# Designing a nanobody around an acidic loop on a PilT domain protein

The most distinctive feature of this site is an aspartate in an exposed loop, a negative charge that the starting nanobody met with a pair of arginines. The target is a PilT protein domain protein from Sphingobacteriaceae. Both the structures and the binding outcomes described here were computed, not measured, so whether any of these designs binds in reality is unknown.

Target sequence: MDSKVFLDANFLLDFLLKRKGYDIAFQLLSLAQKRKIKAFTNPSIIQTISFYLQKNFDPTISKVLLLELLKILTIVETDQETILNALNSPIKDIEDAIHYYTVLKHQLDYLITNDIDFLKLDSSLISIKTPTDFLKLFQD

Starting nanobody: QVQLQESGGGLVQAGGSLRLSCAVSGIIFSESRMYWYRQAPGKQRELVAIILPDGETRYADSAKGRFTISRDNTKNTVYLQMDNLKPEDTAVYYCNALYDDISYWGQGTQVTVSS

Backbone model:
Amino acid sequence: MDSKVFLDANFLLDFLLKRKGYDIAFQLLSLAQKRKIKAFTNPSIIQTISFYLQKNFDPTISKVLLLELLKILTIVETDQETILNALNSPIKDIEDAIHYYTVLKHQLDYLITNDIDFLKLDSSLISIKTPTDFLKLFQD
Amino acid sequence: QVQLQESGGGLVQAGGSLRLSCAVSGIIFSESRMYWYRQAPGKQRELVAIILPDGETRYADSAKGRFTISRDNTKNTVYLQMDNLKPEDTAVYYCNALYDDISYWGQGTQVTVSS
């Protein structure tokens, strides 16, 4: 059974812009490329990472990078019902709430983040882990 | 044709127990992820419990300690044992199977808990 994993913008930017978390992000995305996990993100995250890519690269290179990334990632949609559920929840950070409820809606297993406040939302229904802690599940 | 058929709902007094069953056909049940959801009147459907193919279980906070999800792969059936029932557990309970990235739903069974 392949784990279904949701990846946030900061994780993907660590990989795409070779930031401090690049090596860990590369390892996790390598699992997805090898089909050891199924990796997901959503359209708003694509828009966010596109904004930062175009600050660093021209549009042609930015498009190539995004197209290569989407060979590994699957997009899940966030509908109005999901956003309404997020806004009515006790989660104070709206973006975190929307990601949390998107993961629930699409029956994904993990949400990957380095955000300390988001990690506190770890629950019995969704496992919220850092990329490093997630990778430990695949070590002998 | 994929079919999910819930049973075991009914009327019970607070503090009582019920066992829900969901019989599944049309998929390889042992490879499916099984879910129980519920929907109370005027509320949105909420996830109650999960059981994975390997037997790992997960529970919503409202169900922990009172509800137990289990599966019998020889009978292609998932169960929800509900103990110490409370009036707020009153809802239609839905069985859901995730198989080959497709989600399949039962028609639901009513659970009513009287005070």
């Amino acid at each position: 059974m392949d784990s279904k994993v949701f990846l946030d913008a900061n994780f993907l930017l660590d990989f795409l812009l070779k930031r401090k978390g690049y090596d860990i992000a590369f390892q996790l995305l390598s699992l997805a490329q090898k089909r050891k996990i199924k990796a997901f993100t959503n359209p708003s995250i694509i828009q966010t990472i596109s904004f930062y890519l175009q600050k660093n690269f021209d549009p042609t290179i930015s498009k190539v990078l995004l197209l290569e990334l989407l060979k590994i990632l699957t997009i899940v949609e966030t509908d109005q019902e999901t956003i309404l559920n997020a806004l009515n929840s006790p989660i104070k950070d709206i973006e975190d709430a929307i990601h949390y409820y998107t993961v629930l809606k699409h029956q994904l297993d993990y949400l990957i983040t380095n955000d300390i406040d988001f990690l506190k939302l770890d629950s019995s229904l969704i496992s919220i882990k850092t990329p490093t802690d997630f990778l430990k599940l695949f070590q002998d | 044709q994929v079919q999910l058929q819930e049973s075991g709902g009914g009327l019970v007094q607070a503090g009582g127990s019920l066992r829900l069953s969901c019989a599944v056909s049309g998929i390889i049940f042992s490879e499916s992820r099984m879910y129980w959801y519920r929907q109370a009147p005027g509320k949105q459907r909420e996830l109650v419990a999960i059981i994975l193919p390997d037997g790992e279980t997960r529970y919503a906070d409202s169900a922990k300690g009172r509800f137990t999800i289990s599966r019998d792969n020889t009978k292609n059936t998932v169960y929800l044992q509900m103990d110490n029932l409370k009036p707020e557990d009153t809802a239609v309970y839905y069985c859901n199977a995730l198989y080959d990235d497709i989600s399949y739903w039962g028609q639901g069974t009513q659970v009513t808990v009287s005070s």

Residues are numbered sequentially along each chain. The aspartate is the target's D109, and the binder residues facing it in the starting design were R33 in CDR1 and R58 in CDR2. R33 also reached D2 and M1 at the target's N-terminus. Nearby, the binder's Y35 lay against the target's Q107, its L47, I50 and R58 covered L125, and D101 in CDR3 faced the target lysines K4 and K38. Each round below compares a variant with the incumbent, the best design up to that point.

## CDR1 over Q107 and M1, and the charged end of CDR3

Round 1 tested Y35R, in CDR1. The variant was predicted to bind far more weakly than the starting design, which stayed the incumbent. Y35 had packed against the target's Q107; with arginine there, the model gave no dependable placement, so its new contacts cannot be read. A likely reason is the loss of the aromatic ring, since arginine is long and charged instead.

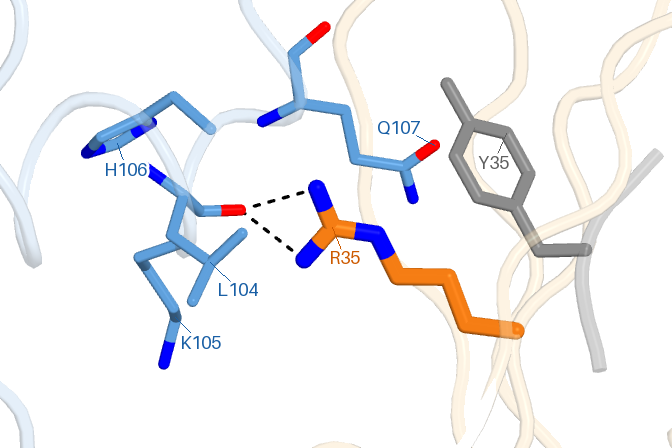
Close-up of Y35R, with the old side chain in gray, the new one in orange and the target's L104, K105, H106 and Q107 in blue. Dashes in these pictures mark polar contacts in a single prediction; the text counts only contacts that most of the models share.

Round 2 tested E31F, also in CDR1. It was computed to be strongly unfavorable, and the incumbent was kept. E31 had made only a fleeting contact with the target's M1, and the phenylalanine variant had no reliable pose. The substitution trades a negative charge for a bulky aromatic ring, but the contacts do not show why that should cost so much.

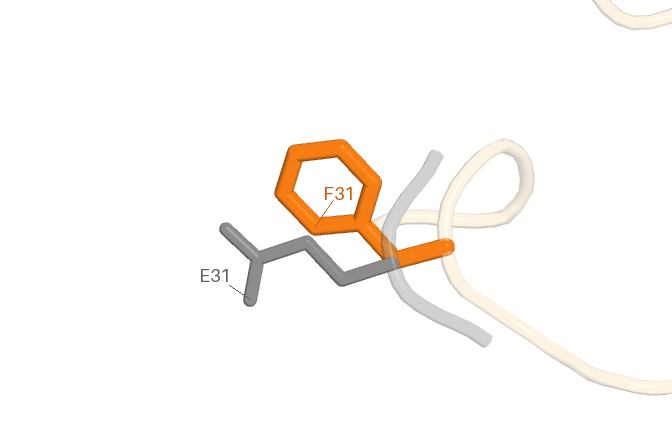
Close-up of E31F, where no target residue lies close enough to be drawn.

Round 3 paired R33Q in CDR1 with S103R in CDR3. The pair was expected to be a much weaker binder, and neither substitution was carried forward. R33 had made a salt bridge with the target's D109, a side-chain hydrogen bond to the backbone of D2 and a packing contact with M1, whereas S103 had only grazed Q107. Glutamine is polar but uncharged, so it cannot form that salt bridge, which may account for part of the loss. The variant's placement was too uncertain to say more, and the two changes cannot be separated here.

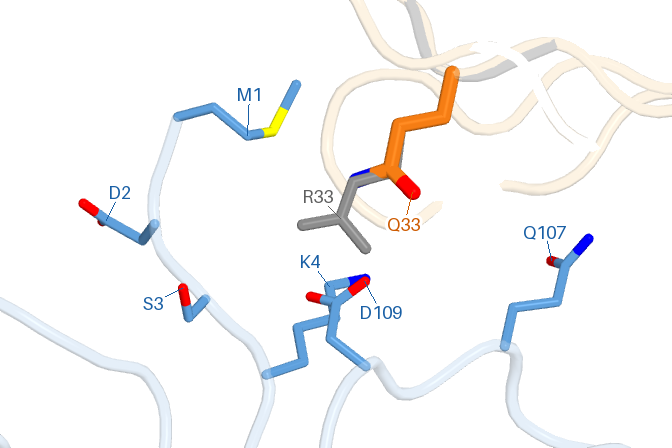
Close-up of R33Q, the variant laid onto the earlier design's pose, with the target's M1, D2, S3, K4, Q107 and D109 drawn.

Round 4 combined Y35L in CDR1 with D101E in CDR3. Together they were predicted to diminish binding severely, and the incumbent did not change. Y35 had packed on Q107, while D101 had formed salt bridges with the target's K4 and K38. Leucine removes an aromatic ring; glutamate keeps the negative charge on a slightly longer side chain. Neither had a trustworthy position in the model, so the blame cannot be divided.

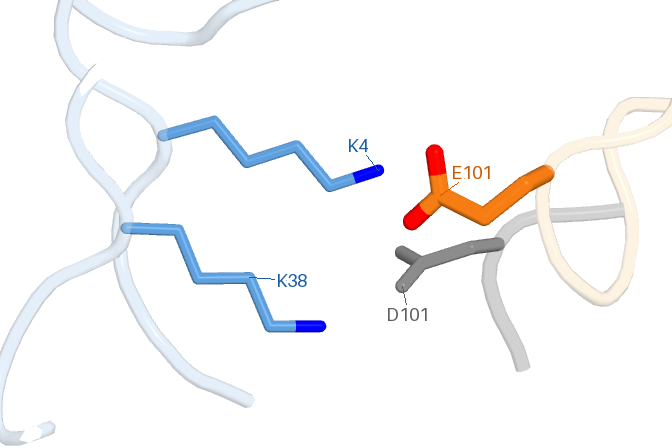
Close-up of D101E, with the target's K4 and K38 drawn.

## CDR2 beside D109

Round 5 tested L52K, in CDR2. It was predicted to bind more tightly than the incumbent and replaced it, so K52 was carried forward. L52 had no steady contact with the target, while K52 formed a salt bridge with D109. The probable gain is simple charge pairing: a greasy side chain with no partner gave way to a positive one beside an acid.

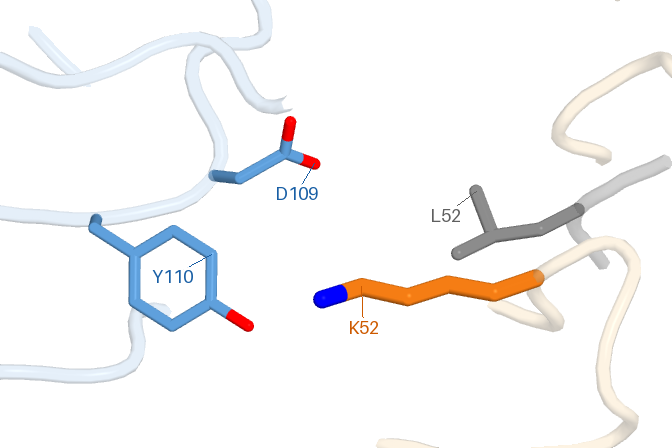
Close-up of L52K, with the target's D109 and Y110 drawn.

Round 6 joined Y35T in CDR1 to K52R in CDR2. The combination was expected to reduce affinity, and the incumbent kept Y35 and K52. T35 exchanged the tyrosine's packing on Q107 for a hydrogen bond to the same residue. R52 kept the salt bridge with D109 and added a side-chain hydrogen bond to the backbone of D2, while R58 gained hydrogen bonds to the backbones of D109 and L125. Against that, R33 lost its hydrogen bond to the D2 backbone and S103 lost one to Q107. The smaller, non-aromatic threonine may be part of the cost, but the paired test does not settle whether arginine at 52 helps or hurts.

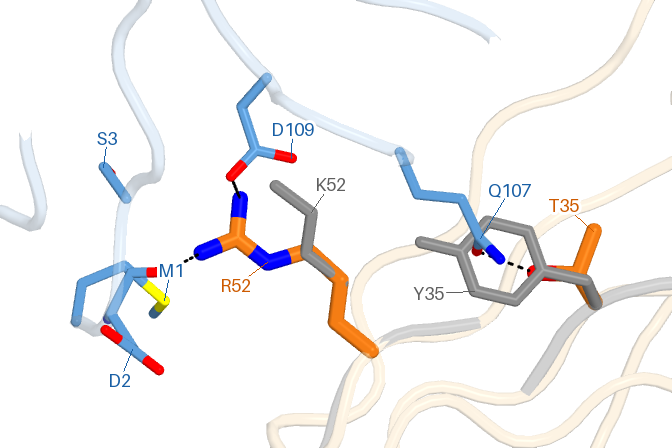
Close-up of K52R and Y35T, the old binder laid onto the new pose, with the target's M1, D2, S3, Q107 and D109 drawn.

## CDR1 revisited, and the lysines facing CDR3

Round 7 tested E31I, in CDR1. It was computed to be unfavorable, and E31 stayed. The glutamate had barely reached M1, and the isoleucine found no lasting contact at all. Such a slight change at the interface does not explain the predicted loss.

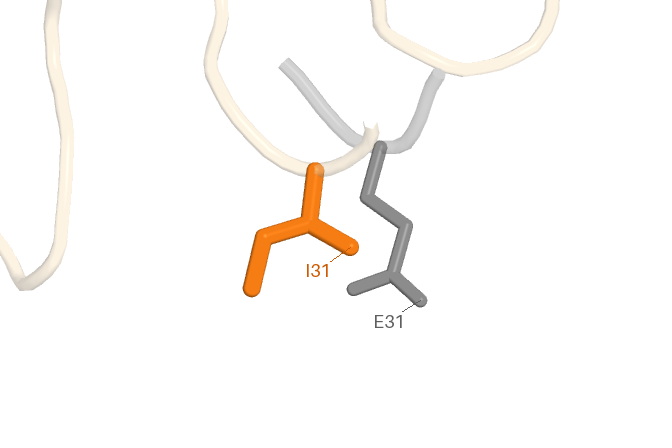
Close-up of E31I, where no target residue lies close enough to be drawn.

Round 8 repeated Y35R, now with K52 in the background. It was again predicted to bind far more weakly, and the incumbent stood. Tyrosine's packing on Q107 was given up, and the arginine again had no settled pose. The new lysine in CDR2 evidently did not make the substitution tolerable in the model, which fits the idea that an aromatic side chain matters here.

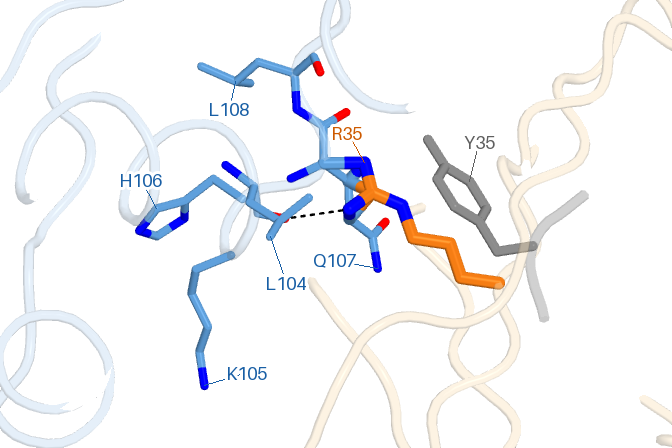
Close-up of Y35R in the K52 background, with the target's L104, K105, H106, Q107 and L108 drawn.

Round 9 paired N96G with D101E, both in CDR3. The variant was expected to be a much weaker binder, and neither change was kept. N96 had hydrogen-bonded to Q107, and D101 had held K4 and K38 through salt bridges while also packing on K38. Glycine has no side chain with which to replace the asparagine's hydrogen bond, a plausible contribution to the loss. The model was not sure of the variant's pose, and the share due to D101E remains unknown.

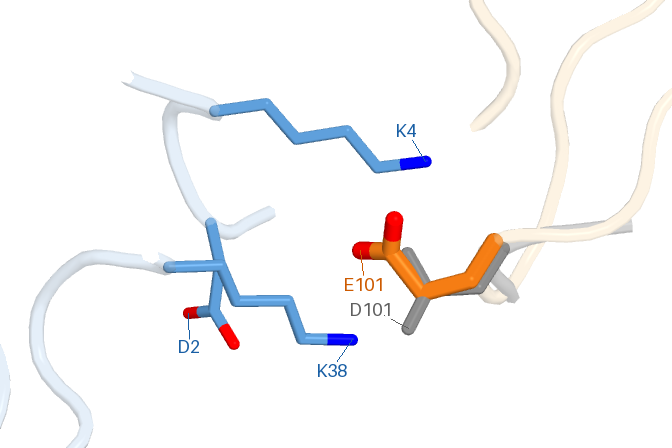
Close-up of D101E, the variant laid onto the earlier design's pose, with the target's D2, K4 and K38 drawn.

Round 10 tested D101M on its own. It was predicted to diminish binding, and D101 was retained. The salt bridges with K4 and K38 disappeared, and M101 packed on the target's F40 instead. Elsewhere R33 gained a salt bridge with D2 and packing on K4, and R58 gained a hydrogen bond to the D109 backbone. Those additions did not make up the difference, perhaps because an uncharged side chain leaves the lysines without an acidic partner.

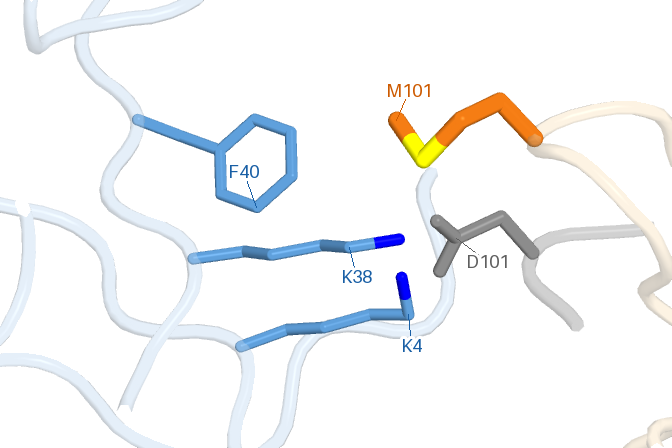
Close-up of D101M, with the target's K4, K38 and F40 drawn.

## CDR2 against the N-terminus and L125

Round 11 combined P53T and Y59V, both in CDR2. The pair was predicted to boost binding greatly and became the new incumbent, carrying T53 and V59 forward alongside K52. P53 had packed on M1; T53 instead packed on D2 and hydrogen-bonded to it through both its backbone and its side chain. Y59 had only brushed L125, while V59 made a backbone hydrogen bond to S124. R33 also gained a salt bridge with D2 and packing on D2 and K4, though S103 lost its hydrogen bond to Q107. Threonine's polar side chain suits an acidic neighbor better than proline's does, but the two substitutions were never tested apart, so the gain belongs to the pair.

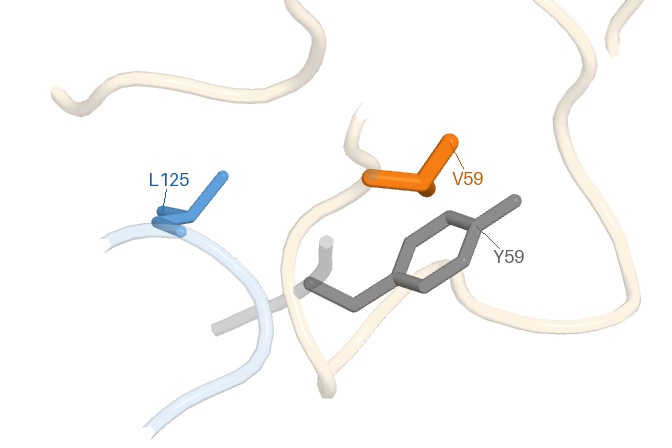
Close-up of Y59V, with the target's L125 drawn.

## The outer part of CDR1, and Y35 over Q107

Round 12 paired I28D with E31I, both in CDR1. Predicted binding was essentially unchanged, and the incumbent was kept. Neither position had a steady contact with the target before or after. R33 lost its hydrogen bond to the D2 backbone and I50 its packing on L125, yet no clear penalty followed, and the contacts do not say why.

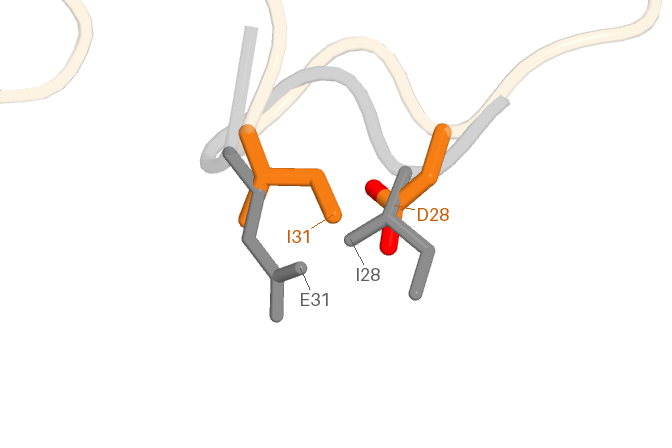
Close-up of I28D and E31I, where no target residue lies close enough to be drawn.

Round 13 tested Y35Q. It was computed to be highly unfavorable, leaving Y35 in place. Q35 hydrogen-bonded to Q107 but did not keep the tyrosine's packing. R33's packing on D2, I50's packing on L125 and K52's hydrogen bond to the D2 backbone were lost as well. The likeliest reading is that a polar contact alone does not replace the aromatic ring.

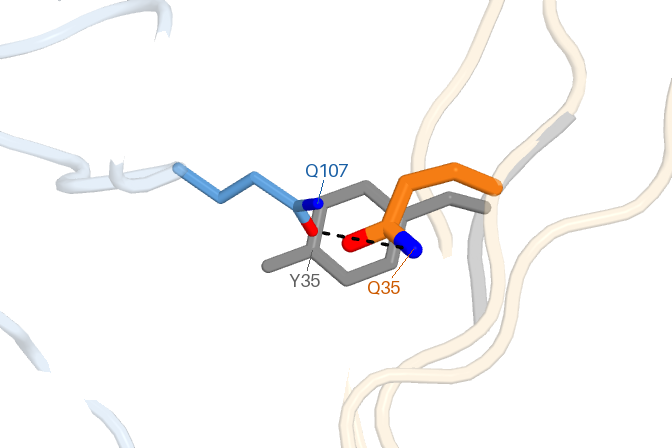
Close-up of Y35Q, with the target's Q107 drawn.

Round 14 tested I28D alone. It was expected to leave affinity about where it was, and I28 stayed. Neither the isoleucine nor the aspartate had a steady partner on the target, which is consistent with the flat result.

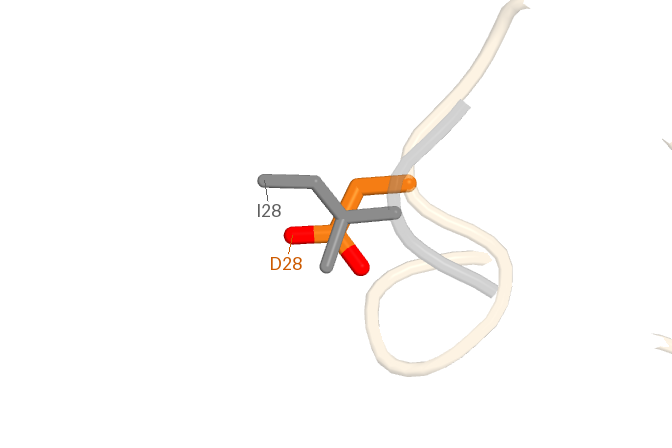
Close-up of I28D, where no target residue lies close enough to be drawn.

## The arginines, and the CDR3 edge at Q107

Round 15 tested R33Q by itself. It was predicted to bind far more weakly, so R33 remained. The arginine had formed salt bridges with D2 and D109, hydrogen-bonded to the D2 backbone and packed on D2 and K4. Q33 kept only a hydrogen bond to D109. K52 and T53 also lost contacts with D2, while R58 gained packing on S124 and S103 a hydrogen bond to Q107. Loss of the positive charge between two acids is the natural explanation.

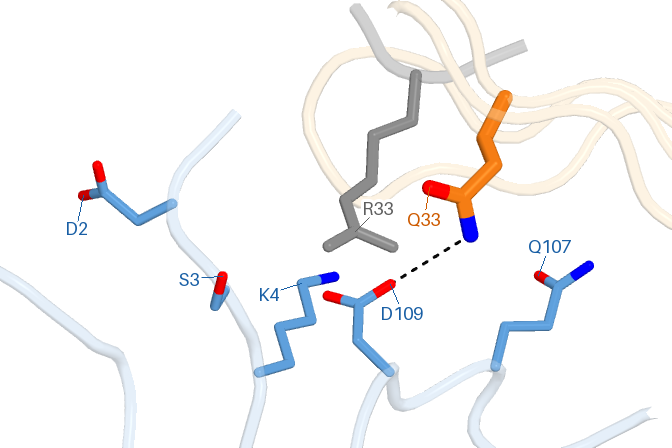
Close-up of R33Q, with the target's D2, S3, K4, Q107 and D109 drawn.

Round 16 tested S103N, in CDR3. It was expected to enhance affinity and became the incumbent, adding N103 to the substitutions carried forward. S103 had barely met Q107, whereas N103 hydrogen-bonded to it. D54 also gained a side-chain hydrogen bond to the D2 backbone, while D101 gave up its salt bridge with K4. Asparagine's larger polar side chain probably suits the polar glutamine better.

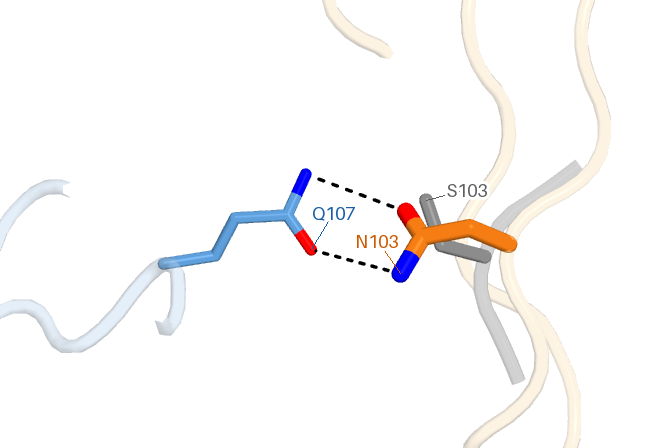
Close-up of S103N, with the target's Q107 drawn.

Round 17 tested R58Q, in CDR2. It was predicted to bind much more weakly, and R58 was kept. The arginine had hydrogen-bonded to the backbones of D109 and L125 and to S127, and had packed on D109 and L125. Q58 kept only the packing on L125. L98 gained packing on Q107 and D101 regained its salt bridge with K4, but K52 and T53 lost contacts with D2. The shorter, uncharged glutamine probably cannot cover the same ground.

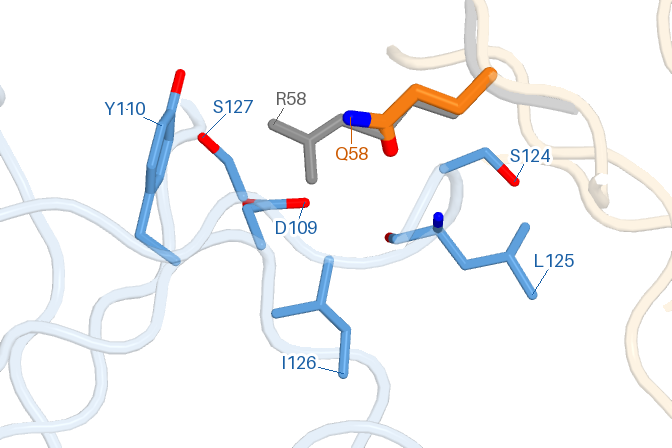
Close-up of R58Q, with the target's D109, Y110, S124, L125, I126 and S127 drawn.

The overall best design is therefore the starting nanobody with L52K, P53T, Y59V and S103N, and it is predicted to bind far more tightly than the start.

Best design: QVQLQESGGGLVQAGGSLRLSCAVSGIIFSESRMYWYRQAPGKQRELVAIIKTDGETRVADSAKGRFTISRDNTKNTVYLQMDNLKPEDTAVYYCNALYDDINYWGQGTQVTVSS

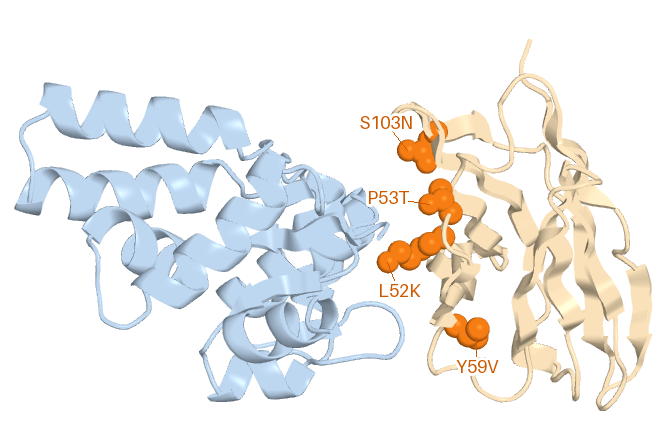
The whole final complex, with the target in pale blue, the binder in pale orange and the side chains that differ from the start as orange spheres.

## What this target wants from a binder

The predictions favor positive charge around D2 and D109. R33 is the clearest case: glutamine there was computed to be very costly, alone as well as in a pair. R58 also looks essential in the model, spanning D109, L125 and S127 in a way glutamine did not. Lysine at 52 suits D109; arginine there was tried only alongside a change at Y35, so it remains an open question.

Q107 wants an aromatic side chain at 35. Arginine and glutamine were each strongly disfavored on their own, and the pairs containing leucine or threonine also fared worse, although their partners may share the blame. At 103, asparagine is predicted to improve on serine. N96 also hydrogen-bonds to Q107 and is worth keeping, though its only test was in a pair.

Near D2 and S124, T53 and V59 are best kept together until they are tested separately. Facing K38, an acid at 101 is favored over methionine; whether glutamate could serve is unresolved, because it always came with another change. L47 and I50 offer greasy cover for L125, but neither was varied.

The outer part of CDR1 offers less to work with. I28D made no predicted difference, and E31I was unfavorable in one background but neutral beside I28D in a later one. Phenylalanine at 31 is best avoided. The predictions favor spending new substitutions where a side chain can meet a defined partner, while leaving R33, Y35 and R58 alone.